Side-chain swaps in a minibinder against a Sphingomonas DUF4926 domain-containing protein

Target sequence: MPADPTFDDYALVRLRSVVGTDAGILLPGTIGTIVHRHDGGEAYEVEFVEPVAIVVTLRNGDLARVI

Starting binder, 94 residues: SEKLARAVLEVMWDLGFLKKPPRFENGKPVFELNEEVSKARKEFGEWFLVVFQYLQQGLPVDLDEVYEYFKERADPEFAEELKKAFEKLKKARQ

This is the structural model for those sequences.
Amino acid sequence: MPADPTFDDYALVRLRSVVGTDAGILLPGTIGTIVHRHDGGEAYEVEFVEPVAIVVTLRNGDLARVI
Amino acid sequence: SEKLARAVLEVMWDLGFLKKPPRFENGKPVFELNEEVSKARKEFGEWFLVVFQYLQQGLPVDLDEVYEYFKERADPEFAEELKKAFEKLKKARQ
Repeated sequence: MPADPTFDDYALVRLRSVVGTDAGILLPGTIGTIVHRHDGGEAYEVEFVEPVAIVVTLRNGDLARVI
Repeated sequence: SEKLARAVLEVMWDLGFLKKPPRFENGKPVFELNEEVSKARKEFGEWFLVVFQYLQQGLPVDLDEVYEYFKERADPEFAEELKKAFEKLKKARQ
């Protein structure tokens, strides 16, 4: 069973989930940037620009590295 | 891509999310959402519309991961419909 990933501040990430936000729905593949790490890497605040500009709190399992 | 975005609208029609088959007028897509979709399936219609919007804007979307996410949340009958729909999208992607 693969371990869930952890990310450094300002890392580029992509969504693995559909995420509903107040500003709209984000799809798997959407690119974001880590702006804050919570709880030893179990949750992150992620900044998205497109399709909507928003910061969303997501769990590490919702994210994957871009590179 | 325009080809893939058109295919998403056609799939939405196949799945019952549109009132009429999609049309294109002056290069613009014309369609009307079906408001009589069951509550269990309404959310999927909203998600497909977002897939369409991503593709129109040229934004990155991982259709294989989208399919897996949708499949996990669909009842068995709808999951079979989704499988056929995404096979059509994969062909249009080529």

The site on the target combines strand residues, including Arg14, Ile25, Gly29 and Thr30, with loop residues, including Arg16, Ser17, Val18, Leu27, Pro28, Glu50 and Pro51. The binder faces them with helix 2, helix 3 and the connecting loop. All structures and binding effects here are computed, not measured. Each variant is made from, and compared with, the best design so far, called the parent.

1. Binder Tyr69, in helix 3, rests against target Ser17 and Val18 and hydrogen-bonds to the Val18 backbone. Is Y69Q a gain-of-affinity swap? Result: Yes, predicted affinity improves, and this variant becomes the parent. Gln69 keeps the same contacts, its amide being well suited to bonding with a backbone. The contacts alone do not explain the gain.

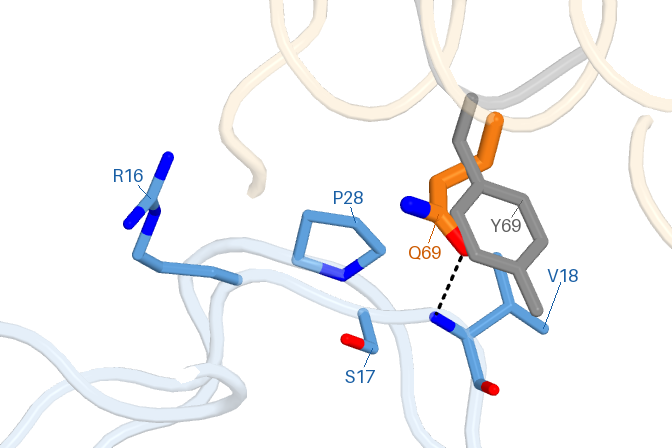
Y69Q beside target Ser17, Val18 and Pro28, with the old side chain gray, the new one orange and target residues blue. Dashes in these pictures mark polar contacts in a single prediction; only those that persist from model to model count as bonds in the text.

2. Binder Gln69 now holds those contacts with target Ser17 and Val18. Is the Q69V variant a stronger binder than the parent? Result: No, it is predicted to be far weaker. Val69 touches only target Pro28. Binder Glu65 replaces Asp62 in a salt bridge to target Arg14, and binder Pro60 and Val61 leave target Gly29 and Leu27. Valine is probably too short to reach Val18, and its side chain cannot hydrogen-bond.

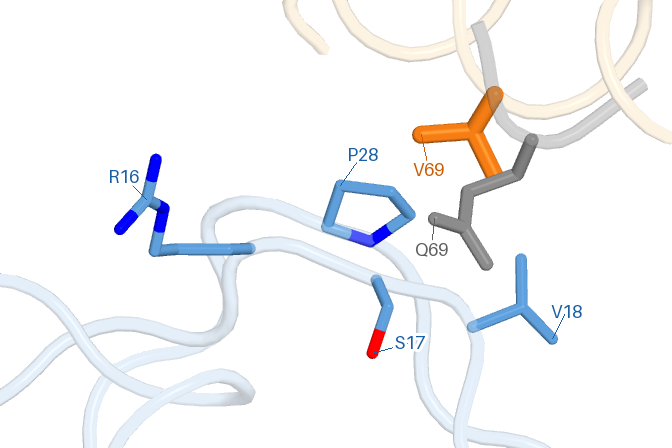
Q69V with target Ser17, Val18 and Pro28.

3. Binder Glu65, in helix 3, lies against target Pro28. May I ask whether E65L is bad news for binding? Result: No, the prediction is neither good nor bad, and the parent stays. Leu65 keeps the Pro28 contact and adds one with target Arg16, which suggests that this position does not need a negative charge.

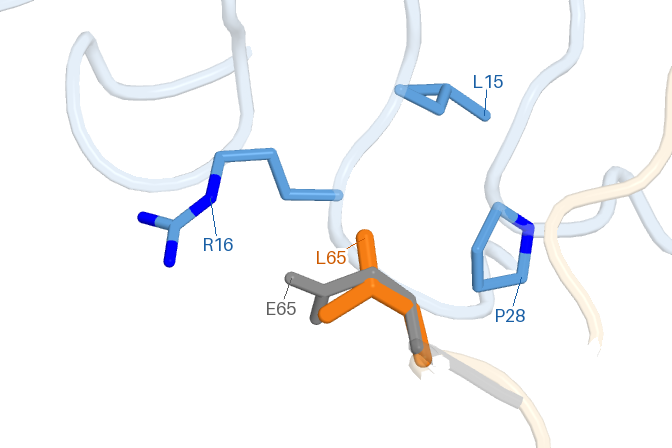
E65L with target Leu15, Arg16 and Pro28.

4. Binder Gln69 meets target Ser17 and bonds to the Val18 backbone. Does Q69I raise affinity? Result: No, predicted affinity falls sharply. The binder cannot be placed reliably on the target. Like valine, isoleucine is nonpolar and branches close to the backbone, so it may be unable to make the contacts glutamine makes.

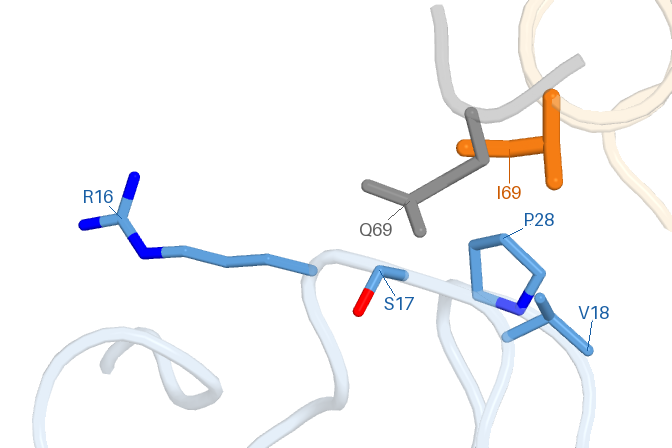
Q69I with target Ser17, Val18 and Pro28.

5. Binder Val51, in helix 2, sits against target Leu27. Is the V51I variant a stronger binder than the parent? Result: No, it is modelled as far weaker. Ile51 still meets Leu27, but binder Pro60 leaves target Gly29, and binder Gln69 loses its hydrogen bond to target Val18. The fit may be so close that one extra carbon shifts the binder.

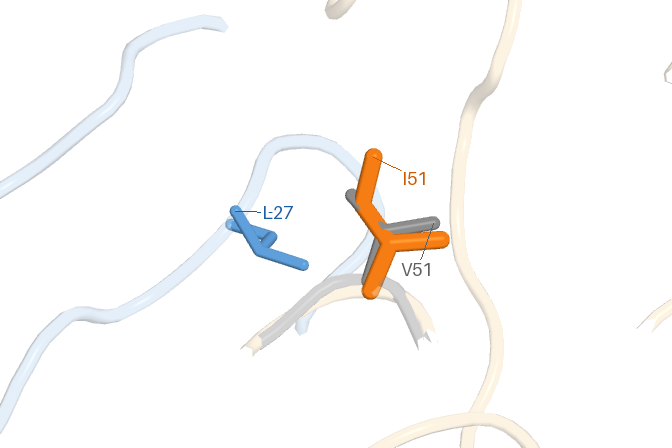
V51I with target Leu27.

6. Binder Tyr54, in helix 2, lies against target Leu27 and Pro51 and hydrogen-bonds to Thr30 and the Leu27 backbone. Is Y54V bad news for binding? Result: Yes, the prediction is very bad news. No dependable bound arrangement emerges, probably because valine has neither the ring to span these residues nor the hydroxyl to bond with them.

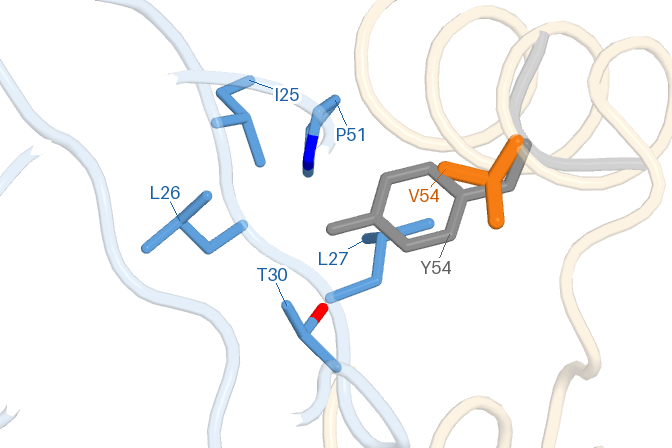
Y54V laid onto the parent's pose, with target Leu27, Thr30 and Pro51.

7. Binder Val50, in helix 2, touches target Ile25 and Leu27, while binder Glu65 meets target Pro28 and binder Gln69 meets target Ser17 and Val18. Does V50A/E65L/Q69Y bring a gain in affinity? Result: Yes, computed affinity improves, and all three swaps pass into the new parent. Ala50 and Leu65 keep their predecessors' partners, and Tyr69 covers target Ser17, Val18 and Pro28 without the backbone hydrogen bond. The gain comes even though binder Pro60 leaves target Gly29 and binder Asp62 loses its bonds to target Arg14 and Pro28. A smaller residue at 50 and more nonpolar surface around Pro28 may seat the helices better, but no single swap can take the credit.

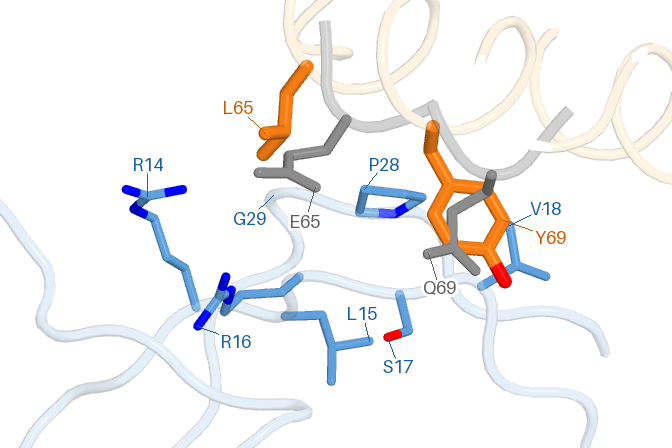
Q69Y and E65L with target Arg16, Ser17, Val18 and Pro28.

8. In the new parent, binder Tyr54 still engages target Leu27, Thr30 and Pro51. Is the Y54A variant a stronger binder? Result: No, it is expected to be far weaker. Ala54 only grazes Leu27, and binder Val61 loses contact with that same target residue. Removing the ring and its hydrogen bonds is the likely cause.

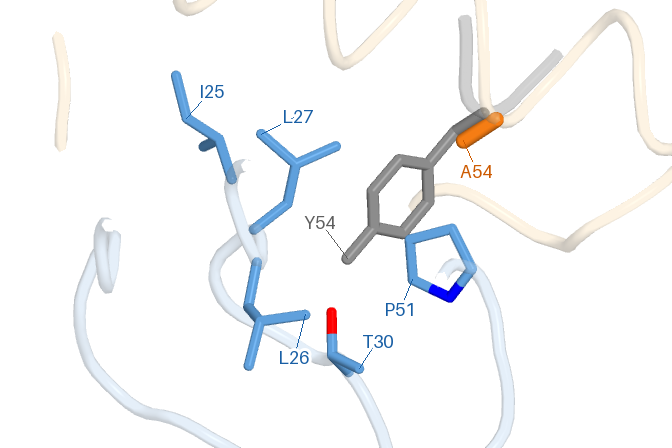
Y54A with target Leu27, Thr30 and Pro51.

9. Binder Trp47, in helix 2, rests on target Val18. Binder Tyr54 engages target Leu27, Thr30 and Pro51, and binder Tyr69 covers target Ser17, Val18 and Pro28. May I ask whether W47F/Y54A/Y69V is bad news for binding? Result: Yes, predicted binding is far worse. The complex has no trustworthy structure. Y54A is very damaging alone and could account for this, so the cost of the other swaps is unknown.

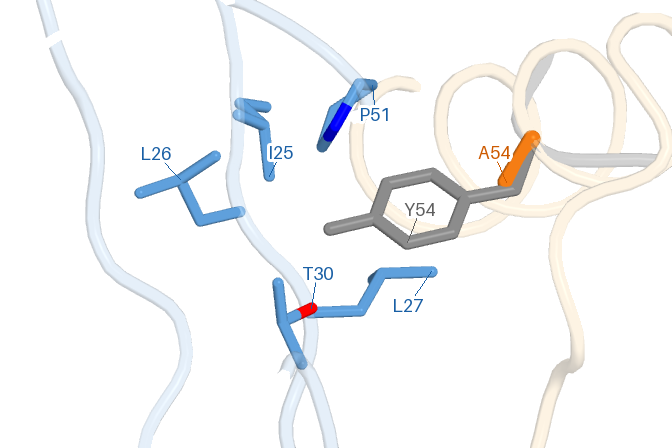
Y54A, with the variant laid onto the parent's pose, beside target Leu27, Thr30 and Pro51.

10. Binder Glu46, in helix 2, and Val66, in helix 3, only brush target Ile25 and Pro28, respectively. Leu59, in the binder's loop, lies on target Glu50 and Pro51. Does E46M/L59M/V66M raise affinity? Result: No, it reduces predicted affinity. Met46 and Met59 make much the same contacts as before, while Met66 reaches target Leu27 and Pro28, and binder Val61 comes off Leu27. Met66 may crowd Val61 out, though its effect is not isolated.

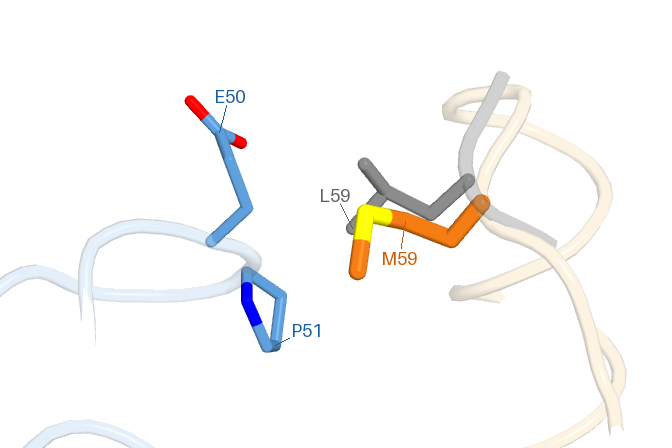
L59M with target Glu50 and Pro51.

11. Binder Gln57, in helix 2, scarcely reaches target Pro51. Is the Q57M variant a stronger binder than the parent? Result: No, it is computed to be weaker. Met57 settles against Pro51 and binder Val66 against target Pro28, but binder Val61 loses target Leu27. The added contacts apparently do not make up for looser packing around Leu27.

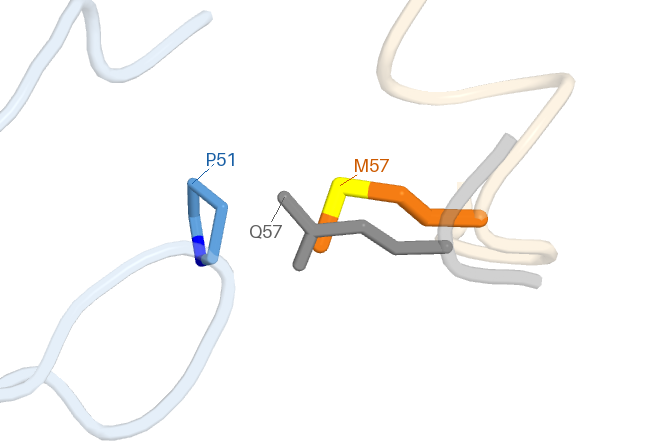
Q57M with target Pro51.

12. Binder Glu46 and, in helix 3, Phe70 skim target Ile25 and Val18, respectively, while binder Tyr54 bonds to target Leu27 and Thr30. Is E46N/Y54W/F70M bad news for binding? Result: Yes, very bad news in the prediction. The binder finds no convincing position. Tryptophan is bulkier than tyrosine and lacks its hydroxyl, making Y54W the main suspect, although the other swaps may contribute.

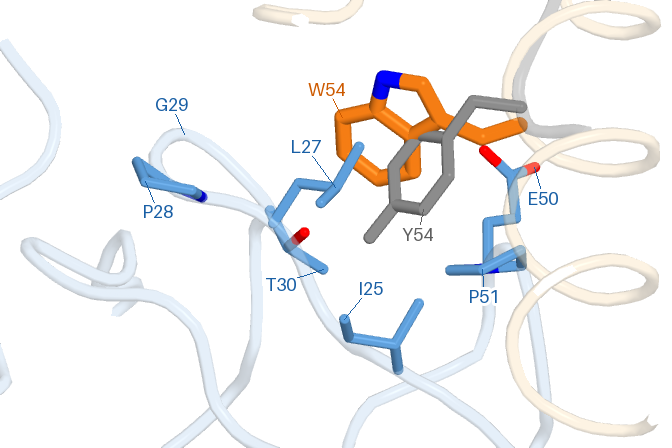
Y54W with target Ile25, Leu27, Thr30 and Pro51.

13. Binder Glu46 and Val66 lie just within reach of target Ile25 and Pro28, and binder Tyr69 spans target Ser17, Val18 and Pro28. Is E46N/V66D/Y69L a gain-of-affinity combination? Result: No, modelled affinity drops steeply. Asn46 meets target Ile25, Asp66 meets target Pro28, and Leu69 touches target Arg16 and Pro28. Binder Gln57 gains packing and a backbone hydrogen bond at target Pro51, but binder Trp47 and Val51 lose target Val18 and Leu27. Uncovering Val18 and placing a charge against nonpolar Pro28 are both plausible costs.

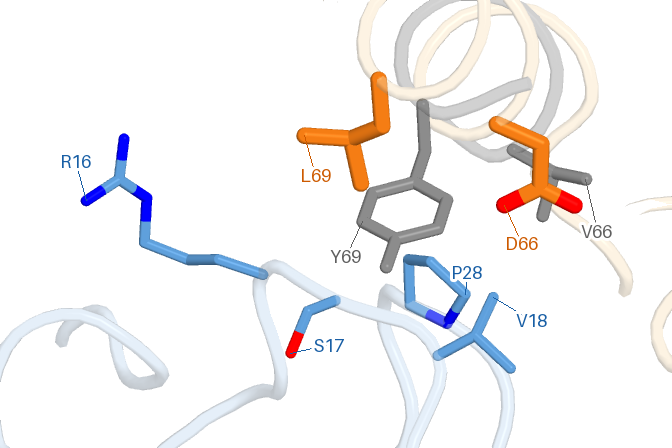
Y69L and V66D with target Arg16, Ser17, Val18 and Pro28.

14. Binder Val51 rests against target Leu27. Is the V51F variant a stronger binder than the parent? Result: No, it is predicted to be much weaker. Phe51 keeps the Leu27 contact, but binder Val61 loses it. As with isoleucine, the likely problem is too little room for a larger side chain.

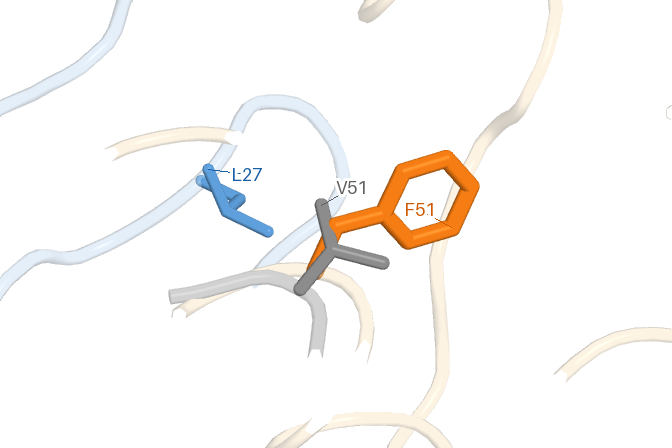
V51F with target Leu27.

15. Binder Tyr54 offers its ring to target Leu27 and Pro51 and hydrogen-bonds to Leu27 and Thr30. May I ask whether Y54L is bad news for binding? Result: Yes, computed binding is far worse. No reliable complex is found. Leucine supplies nonpolar bulk, so the position seems to need more than that, probably tyrosine's shape and hydroxyl.

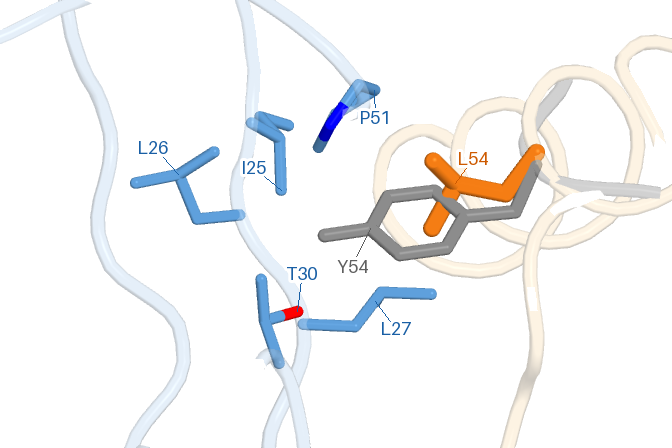
Y54L laid onto the parent's pose, with target Leu27, Thr30 and Pro51.

16. Binder Val51 and loop residue Val61 both touch target Leu27, and binder Gln57 grazes target Pro51. Does V51I/Q57W/V61E raise affinity? Result: No, it greatly reduces predicted affinity. The binder's placement becomes uncertain. V51I is harmful alone in an earlier parent, and a charge beside Leu27 or a bulky ring at 57 could add to the damage.

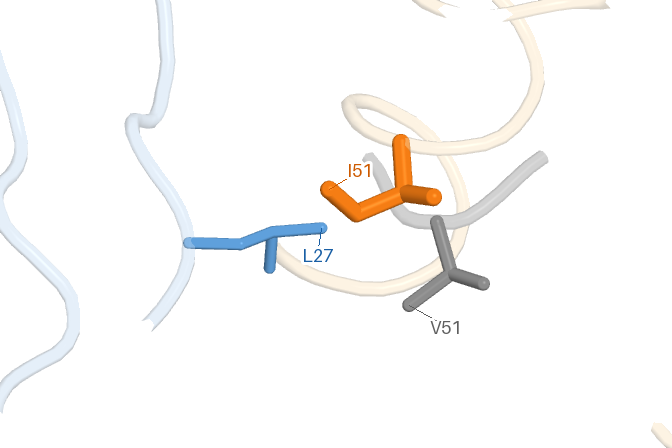
V51I, with the variant laid onto the parent's pose, beside target Leu27.

17. Binder Phe70 makes only glancing contact with target Val18. Is the F70M variant a stronger binder than the parent? Result: No, it is predicted to be about equivalent, and the parent stays. Met70 has no lasting contact with the target. Binder Trp47 gains target Ile25, and binder Pro60 and Asp62 regain target Gly29 and the Pro28 backbone, while binder Tyr69 loses target Ser17 and Pro28. These shifts may offset one another.

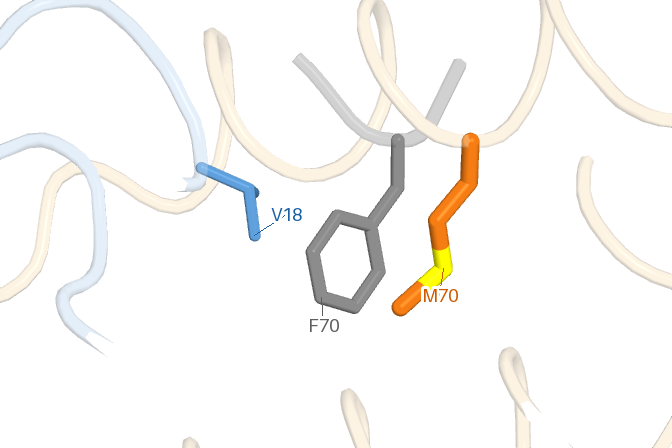
F70M with target Val18.

The best design is variant 7, which is predicted to bind far better than the start and has a confidently modelled interface. Because position 69 returns to tyrosine, it differs from the start only by V50A/E65L.

Final sequence: SEKLARAVLEVMWDLGFLKKPPRFENGKPVFELNEEVSKARKEFGEWFLAVFQYLQQGLPVDLDLVYEYFKERADPEFAEELKKAFEKLKKARQ

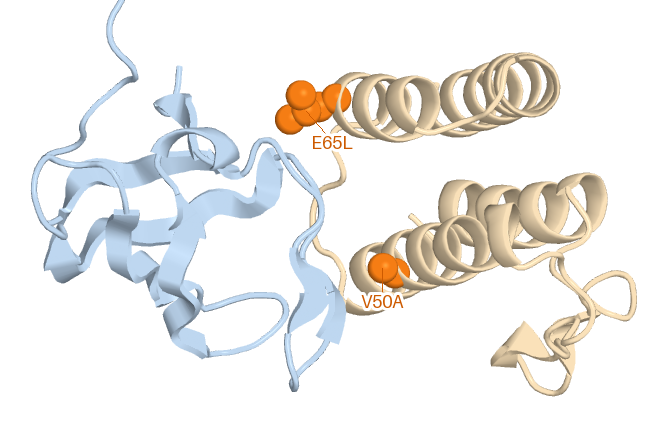
The whole final complex, with the target pale blue, the binder pale orange and the side chains that differ from the start as orange spheres.

What does this target want from a binder? The predictions favor a close nonpolar fit around target Leu27, supplied by binder Ala50, Val51, Tyr54 and Val61. Tyr54 also hydrogen-bonds to the target's Leu27 backbone and Thr30, and every variant replacing it fares far worse. Position 51 favors valine over the larger isoleucine and phenylalanine. The contact made by Val61 appears worth protecting, since several poorer variants lose it.

On either side, the favored design covers target Val18 with binder Trp47 and target Glu50 and Pro51 with binder Leu59. Binder position 69 does best with a long side chain with a polar tip, glutamine or tyrosine, that reaches target Val18. A small Ala50 and a nonpolar Leu65 are favored in combination with Tyr69, with their separate shares unresolved, and a salt bridge to target Arg14 appears dispensable. The predictions argue against branched nonpolar residues at 69 and against adding outlying contacts at the expense of those on target Leu27. More tentatively, since these swaps appear only in combinations, they argue against negative charges at binder positions 61 and 66.